# Fitting a helical minibinder to YtxJ

A binder for this site on YtxJ, the bacillithiol system redox-active protein of Paenisporosarcina cavernae, faced a mixed chemical problem. Exposed proline and isoleucine side chains offered nonpolar surface, but they lay among arginines, histidines and small hydroxyl-bearing residues, which are costly to strip of water unless given a polar partner.

Target sequence: MTYMHTITTTEQWEQAKEHSRSEAVFVMKTSNTCPISLRAEIEYKQFETNVPKYNLVVQHARDISNLIAEELDVRHESPQVFLLKDGECIWQETHSAITRKTLQEAAENFA

Starting binder, 64 residues: DEEMIEAMFYFLENIPEEISPEDLEEDLESMRSYVRREIKKGPSARLRELYNAIEERLYELENQ

Predicted complex (target, then binder):
Amino acid sequence: MTYMHTITTTEQWEQAKEHSRSEAVFVMKTSNTCPISLRAEIEYKQFETNVPKYNLVVQHARDISNLIAEELDVRHESPQVFLLKDGECIWQETHSAITRKTLQEAAENFA
Amino acid sequence: DEEMIEAMFYFLENIPEEISPEDLEEDLESMRSYVRREIKKGPSARLRELYNAIEERLYELENQ
Repeated sequence: MTYMHTITTTEQWEQAKEHSRSEAVFVMKTSNTCPISLRAEIEYKQFETNVPKYNLVVQHARDISNLIAEELDVRHESPQVFLLKDGECIWQETHSAITRKTLQEAAENFA
Repeated sequence: DEEMIEAMFYFLENIPEEISPEDLEEDLESMRSYVRREIKKGPSARLRELYNAIEERLYELENQ
């Protein structure tokens, strides 16, 4: 099981972007109140991969969630997962399409 | 997916008292999008009931 890195500060987001210069990394936005996000979070946690996994809970870091959408020029969704490489979004998926299968395909195709 | 549909009904009946309007609206919009896609795949009375319940909550939230 790969350790997940939780983003709650701007510094942690900057660290995730810096990490993405060395290798692609997953970043997932979740809501702790939404049934769709709860299911997607289970899929993400159970997804076995060598690709580093980051997560952000929107209720705890709304300003950072908005910053990410602005910086990557990607519409905010929740749940939303994307692959970050060199500080750019190179793949994304949202809502019920976030499954271990789609996550595995992304890792194989883009990371 | 019947588990997700029932989880959404449960959410609508047990909305957290302290939930912010922003979080509630975002959750409801996500649920609406999900249900709309499920209806396109295969409509059912249960899905339409859920869709209507979500829409009613969004209307109430927008008119508070």

Every structure and binding effect described here was computed, and none was measured. Each candidate was made from, and compared with, the best design so far, called the working design.

## 1. Binder positions 26, 31 and 34

The first candidate combined p.Glu26Met, p.Met31Gln and p.Tyr34Phe, all in the binder's second helix. Glu26 had formed a salt bridge with target Arg62, hydrogen-bonded to His76 and rested against Ser78. Met31 had grazed the target's Pro35 and Ile36, while Tyr34 lay against its Ile36 and Ser96.

After these replacements, the predicted affinity was lower, and the starting design was kept. No reliable binding arrangement emerged. Losing the charge opposite Arg62 was a plausible cause, though the three changes could not be separated.

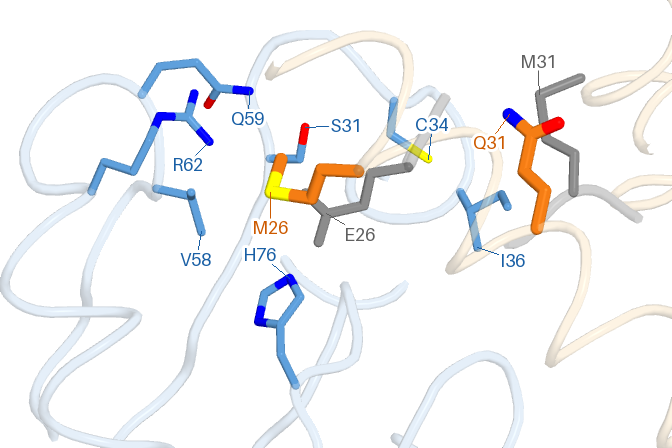
The replacements p.Glu26Met and p.Met31Gln near target Ile36, Arg62 and His76, with old side chains gray, new ones orange and target residues blue. Throughout, dashed lines are the polar contacts of just the one model drawn; the text counts only contacts that most of the models share.

## 2. Binder positions 1 and 11

Next came p.Asp1Leu and p.Phe11Leu. Asp1, at the binder's amino terminus, had paired with target Arg39, and Phe11, in the first helix, had covered target Pro35.

The computed outcome was a loss of binding, and neither replacement was kept. Again the binder could not be placed with confidence. Leucine offers neither a charge for arginine nor a flat ring for proline, so either change could have mattered.

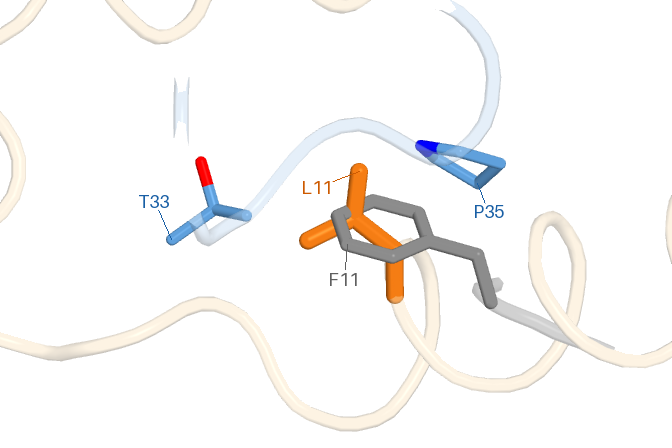
The replacement p.Phe11Leu beside target Thr33 and Pro35.

## 3. Binder positions 26 and 30

This candidate carried p.Glu26Asp and p.Ser30Ala. Glu26 had engaged target Arg62, His76 and Ser78, and Ser30, one turn along, had hydrogen-bonded to the backbone of that same serine.

Once both were made, the modelled interaction was strengthened, and this became the working design. Asp26 kept the glutamate's contacts, while Ala30 nestled against target Ile36 and His95. A shorter acid has less flexibility to lose on binding, and alanine suits both a helix and a nonpolar neighbour, so both may have helped. The gain came even though binder Ile19 left target Thr33 and binder Glu29 approached the like-charged target Glu77.

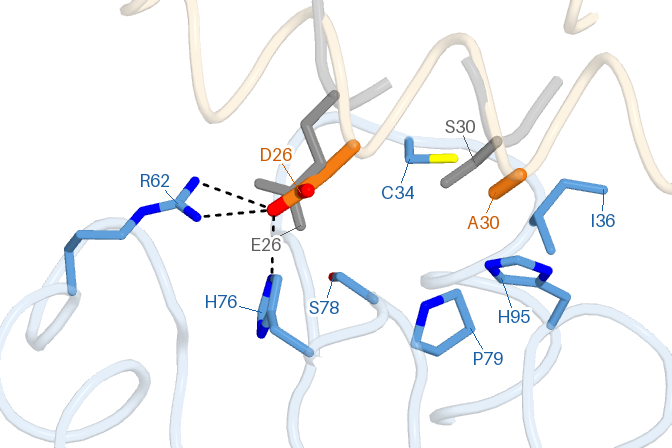
The replacements p.Glu26Asp and p.Ser30Ala among target Ile36, Arg62, His76, Ser78 and His95.

## 4. Binder positions 26 and 42

Here p.Asp26Glu accompanied p.Gly42Ala. Asp26 had contacted target Arg62, His76 and Ser78, whereas Gly42 sat in a loop with no lasting target contact.

Owing to this pair, the complex was predicted to weaken, and both were dropped. Glu26 held Arg62 and His76 but no longer lay against Ser78, and binder Glu29 moved away from target Glu77. The longer acid probably fitted less snugly, although Ala42, still clear of the target, might have strained its loop.

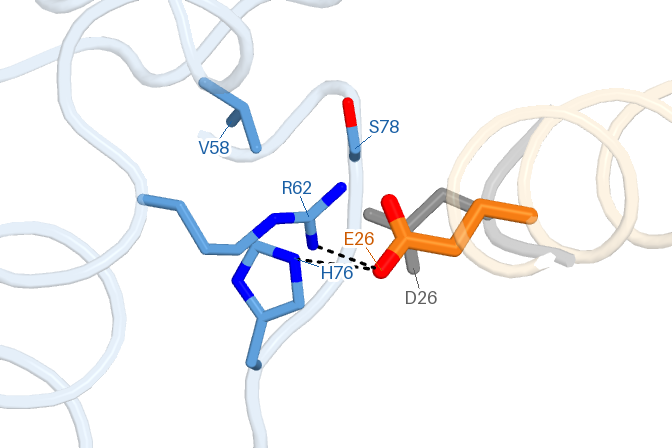
The replacement p.Asp26Glu near target Arg62, His76 and Ser78.

## 5. Binder position 37

The lone replacement p.Arg37Ser shortened a second-helix side chain that had hydrogen-bonded to target Ser96.

For this candidate, the computed binding call was essentially unchanged, and the working design stayed. Ser37 made no persistent contact, suggesting that the arginine's bond had been worth little, as is common where water competes freely.

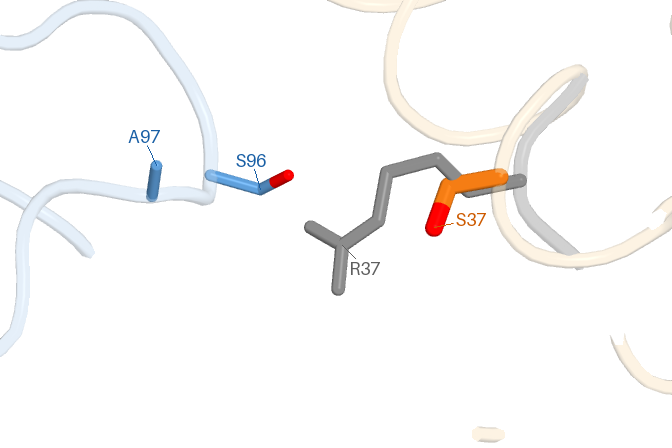
The replacement p.Arg37Ser beside target Ser96 and Ala97.

## 6. Binder positions 23 and 29

The replacements p.Asp23Pro and p.Glu29Gln each removed an acid from the second helix. Asp23 had leaned on target Gln59 and paired with Arg62, and Glu29 had sat near target Glu77.

After these changes, the predicted affinity was far lower, and the candidate was rejected. Pro23 only brushed its former partners, and Gln29 had no stable contact. Binder Phe11 reached target Cys34, but binder Asp26 lost both its Arg62 salt bridge and its packing on Ser78. Disrupting the acids around Arg62 probably outweighed any relief of repulsion.

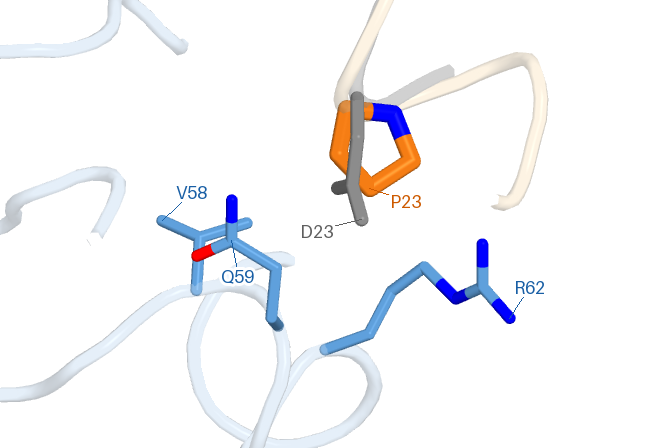
The replacement p.Asp23Pro near target Val58, Gln59 and Arg62.

## 7. Binder position 26

With p.Asp26Tyr alone, an aromatic ring replaced the acid that had met target Arg62, His76 and Ser78.

The predicted outcome was a loss of binding, so Asp26 stayed. Tyr26 merely lay against His76, without the salt bridge or hydrogen bond. This isolated change indicated that ring packing could not substitute for a compact carboxylate here.

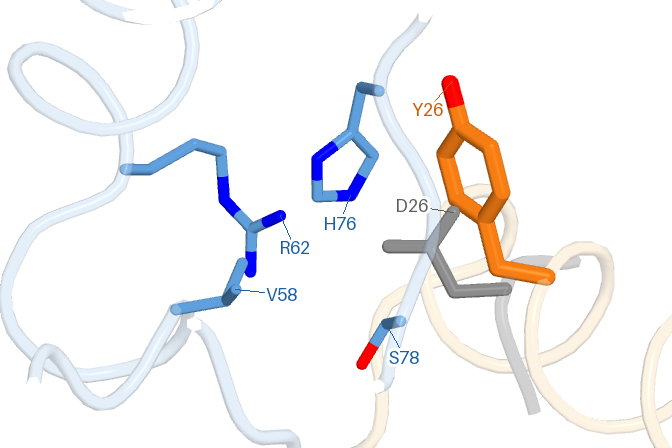
The replacement p.Asp26Tyr among target Val58, Arg62, His76 and Ser78.

## 8. Binder positions 22 and 27

This candidate joined p.Glu22Gln with p.Asp27Thr in the second helix. Glu22 had formed a salt bridge with target Arg62 in the working design. Asp27 had hydrogen-bonded to target Ser31 and Thr33 and rested on Cys34.

Once these were made, the modelled interaction was undermined, and they were discarded. The binder docked differently, with Gln22 free of lasting contacts and Thr27 against target Arg39. Asp27 may have fixed the binder's orientation, since a carboxylate can accept bonds from neighbouring hydroxyls, but Glu22 had changed too.

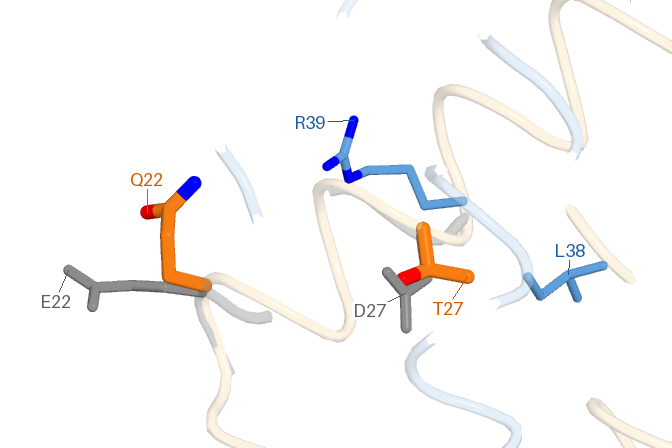
The replacements p.Asp27Thr and p.Glu22Gln with target Leu38 and Arg39, the old binder laid onto the new pose.

## 9. Binder positions 11 and 34

The replacements p.Phe11Arg and p.Tyr34Phe altered an aromatic residue in each contacting helix. Phe11 had covered target Pro35, and Tyr34 had pressed on target Ile36.

Owing to the pair, the computed complex weakened greatly and was set aside. Phe34 retained Ile36, and binder Asp23 gained a hydrogen bond to target Gln59, but Arg11 left Pro35 and only skimmed Thr33. Uncovering the proline, and adding positive charge opposite an arginine-bearing site, seemed the likelier cause.

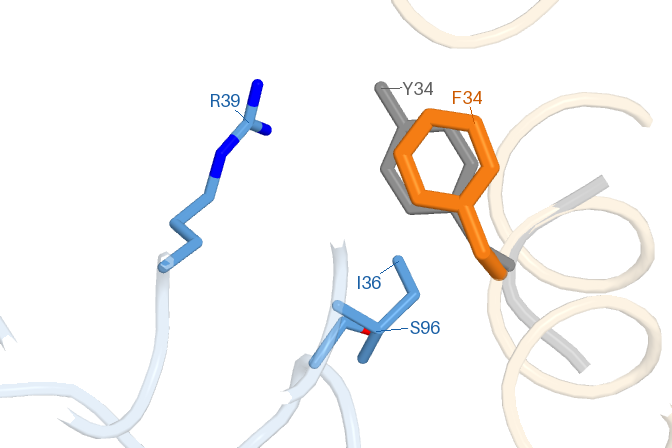
The replacement p.Tyr34Phe near target Ile36, Arg39 and Ser96.

## 10. Binder positions 7, 16 and 31

Here p.Ala7Gly, p.Pro16Ile and p.Met31Ser were combined. Ala7 in the first helix and Met31 in the second had both packed against target Pro35, while Pro16, in the intervening loop, had grazed target Thr33.

The predicted binding call was much weaker than for the working design, which was retained. Gly7 hardly reached Pro35, Ile16 had no regular partner, and Ser31 of the binder only brushed target Cys34 and Ile36. Binder Asp27 added packing on target Thr33. Thinner nonpolar cover over Pro35 probably hurt, and glycine may also have loosened the helix.

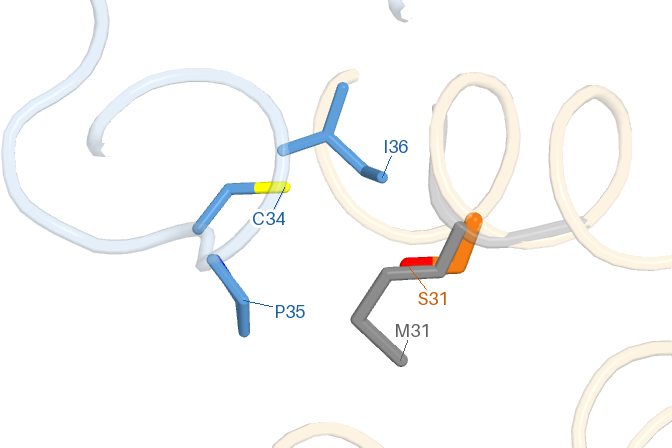
The replacement p.Met31Ser beside target Cys34, Pro35 and Ile36.

## 11. Binder position 33

The single replacement p.Ser33Asp changed a second-helix residue that had only just reached target His95.

After this replacement, the predicted affinity was higher, and Asp33 entered the working design. It hydrogen-bonded to His95 and packed against it, while binder Arg37 lost its bond to target Ser96. The carboxylate apparently supplied both the reach and a good acceptor for the histidine, and candidate 5 had already suggested that the lost bond was dispensable.

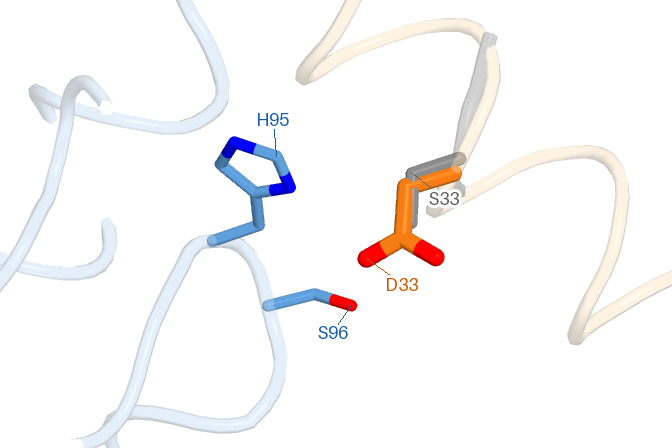
The replacement p.Ser33Asp beside target His95 and Ser96.

## 12. Binder positions 26 and 30

Tryptophans were introduced through p.Asp26Trp and p.Ala30Trp. Asp26 had engaged target Arg62, His76 and Ser78, and Ala30 had fitted against target Ile36 and His95.

The computed outcome was a large loss of binding, and neither was adopted. No dependable docking was found. Bulky rings on successive turns probably crowded the interface, besides removing a charge partner of Arg62.

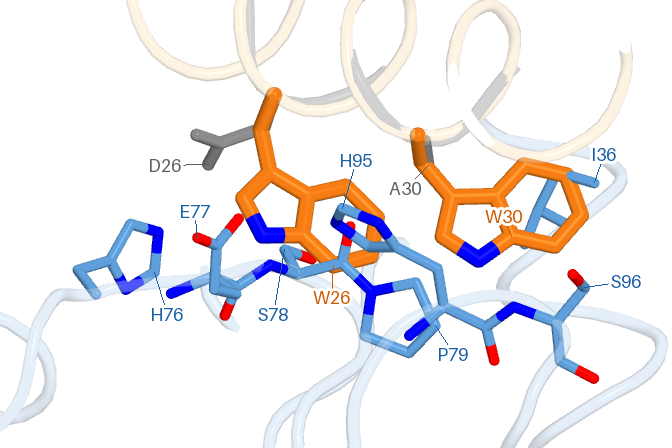
The replacements p.Ala30Trp and p.Asp26Trp near target Ile36, His76, Ser78 and His95, the variant laid onto the earlier design's pose.

## 13. Binder positions 11, 27 and 37

This candidate carried p.Phe11Met, p.Asp27Asn and p.Arg37His. Phe11 had covered target Pro35, Asp27 had bonded to target Ser31 and Thr33 while resting on Cys34, and Arg37 had skimmed target Ser96 and Ala97.

Once all three were made, the modelled interaction was undermined, leaving the working design in place. Met11 left Pro35 and merely grazed Thr33. Asn27 bonded to Thr33, including its backbone, and kept Cys34 but lost Ser31, while His37 made no lasting contact. The missing ring and weakened polar anchor were likelier causes than position 37.

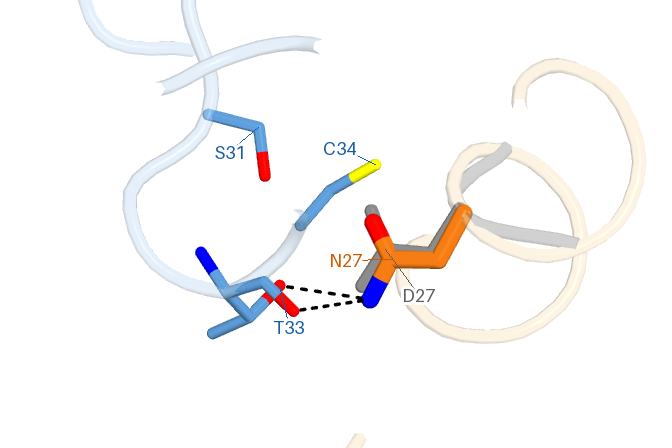
The replacement p.Asp27Asn beside target Ser31, Thr33 and Cys34.

## 14. Binder positions 4 and 26

Next, p.Met4Tyr was paired with p.Asp26Asn. Met4, in the first helix, had lain across target Pro35, Ile36 and Arg39, and Asp26 had contacted target Arg62, His76 and Ser78.

Owing to these replacements, the complex was expected to weaken, so neither was carried forward. Tyr4 kept the packing and added a hydrogen bond to the Pro35 backbone, but Asn26 retained only its bond to His76. Elsewhere, binder Ile19 regained target Thr33, Asp23 traded packing for a hydrogen bond at target Gln59, and Asp33 lost its packing on target His95. Since asparagine is close to aspartate in shape, the missing charge was the leading suspect.

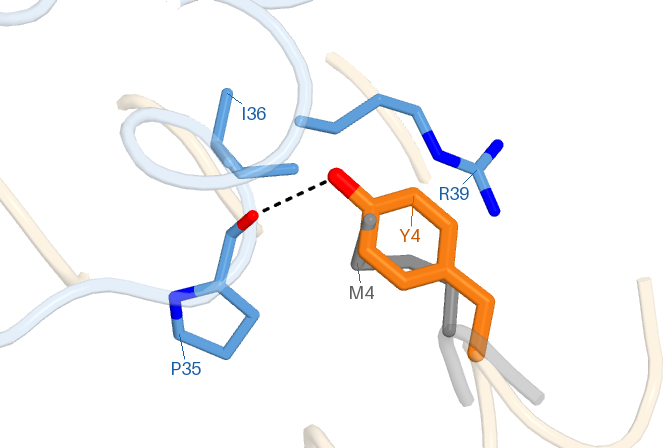
The replacement p.Met4Tyr near target Pro35, Ile36 and Arg39.

## 15. Binder positions 11, 22 and 34

This candidate combined p.Phe11Tyr, p.Glu22Leu and p.Tyr34Phe. Phe11 had covered target Pro35, Glu22 by now only grazed target Arg62, and Tyr34 had pressed on target Ile36.

The computed binding call was an improvement, and all three joined the working design. Tyr11 kept a ring on Pro35, Leu22 packed against Arg62, and Phe34 contacted Ser96 as well as Ile36. Leucine may have exploited the arginine's hydrocarbon stem while binder Asp23 and Asp26 met its charge. No replacement could be credited alone, and p.Tyr34Phe had also appeared in two candidates predicted to bind worse.

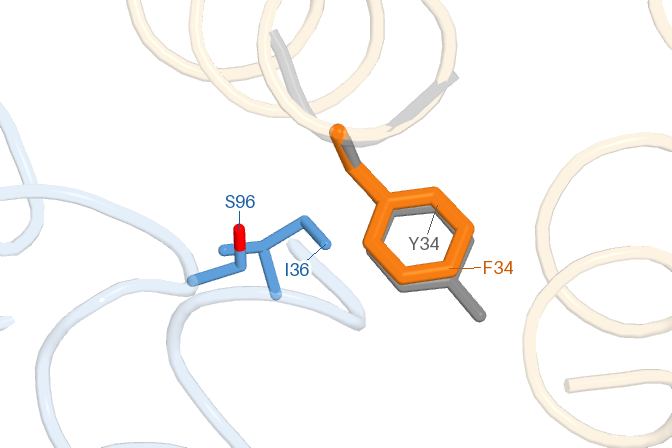
The replacement p.Tyr34Phe beside target Ile36 and Ser96.

## 16. Binder positions 26, 27 and 29

Here p.Asp26Glu and p.Asp27Glu came with p.Glu29Ile. Asp26 had engaged target Arg62, His76 and Ser78, Asp27 had met target Ser31, Thr33 and Cys34, and Glu29 had sat near target Glu77.

After these replacements, the predicted affinity was far lower, and they were rejected. Both glutamates kept the polar bonds, but Glu26 lost its packing on Ser78 and Glu27 its packing on Thr33. Ile29 just reached target His95. Binder Met31 also left target Pro35, and Asp33 lost its hydrogen bond to His95. The longer acids may have held the helix away from the surface, loosening its neighbouring contacts.

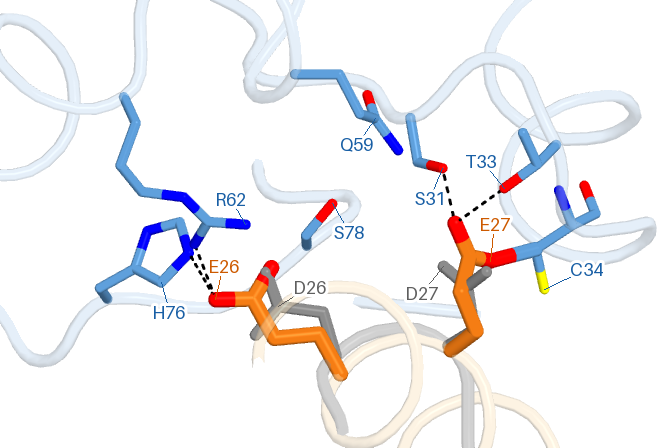
The replacements p.Asp27Glu and p.Asp26Glu near target Ser31, Thr33, Arg62, His76 and Ser78.

## The resulting design

Candidate 15 was the best overall, with a confidently modelled interface and far better predicted binding than the start. It carried p.Phe11Tyr, p.Glu22Leu, p.Glu26Asp, p.Ser30Ala, p.Ser33Asp and p.Tyr34Phe.

Final sequence: DEEMIEAMFYYLENIPEEISPLDLEDDLEAMRDFVRREIKKGPSARLRELYNAIEERLYELENQ

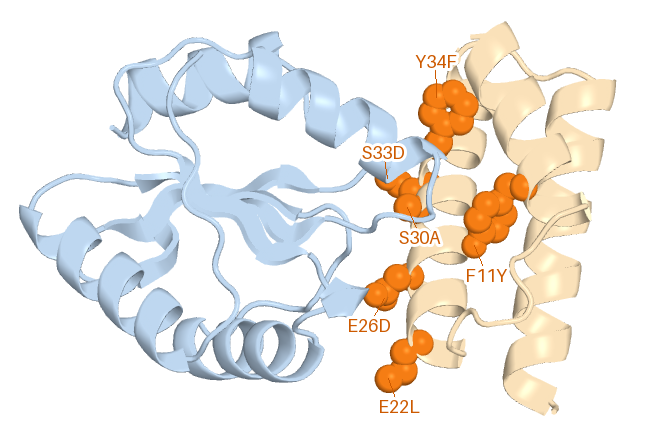
The whole final complex, with the target pale blue, the binder pale orange and side chains that differ from the start as orange spheres.

## What the predictions favored

The predictions favored short acids on the binder's second helix: Asp23 and Asp26 at target Arg62, with Asp26 also reaching His76 and Ser78; Asp27 at target Ser31 and Thr33; and Asp33 at target His95. Single replacements supported Asp26 and Asp33, while the other preferences were inferred from combinations.

Over target Pro35 and Ile36, they favored nonpolar cover from binder Met4, Met8, Met31 and Phe34, an aromatic ring at position 11 and a small alanine at 30. Binder Leu22 suited the flank of target Arg62, Asp1 paired with target Arg39, and position 37 mattered little.

The changes to avoid were neutralizing or lengthening the acids at binder positions 26 and 27, putting proline at 23, crowding 26 and 30 with large rings, and uncovering target Pro35. Both candidates that removed the apparent repulsion between binder Glu29 and target Glu77 by replacing Glu29 also disturbed key acids, so the value of that change remained unknown.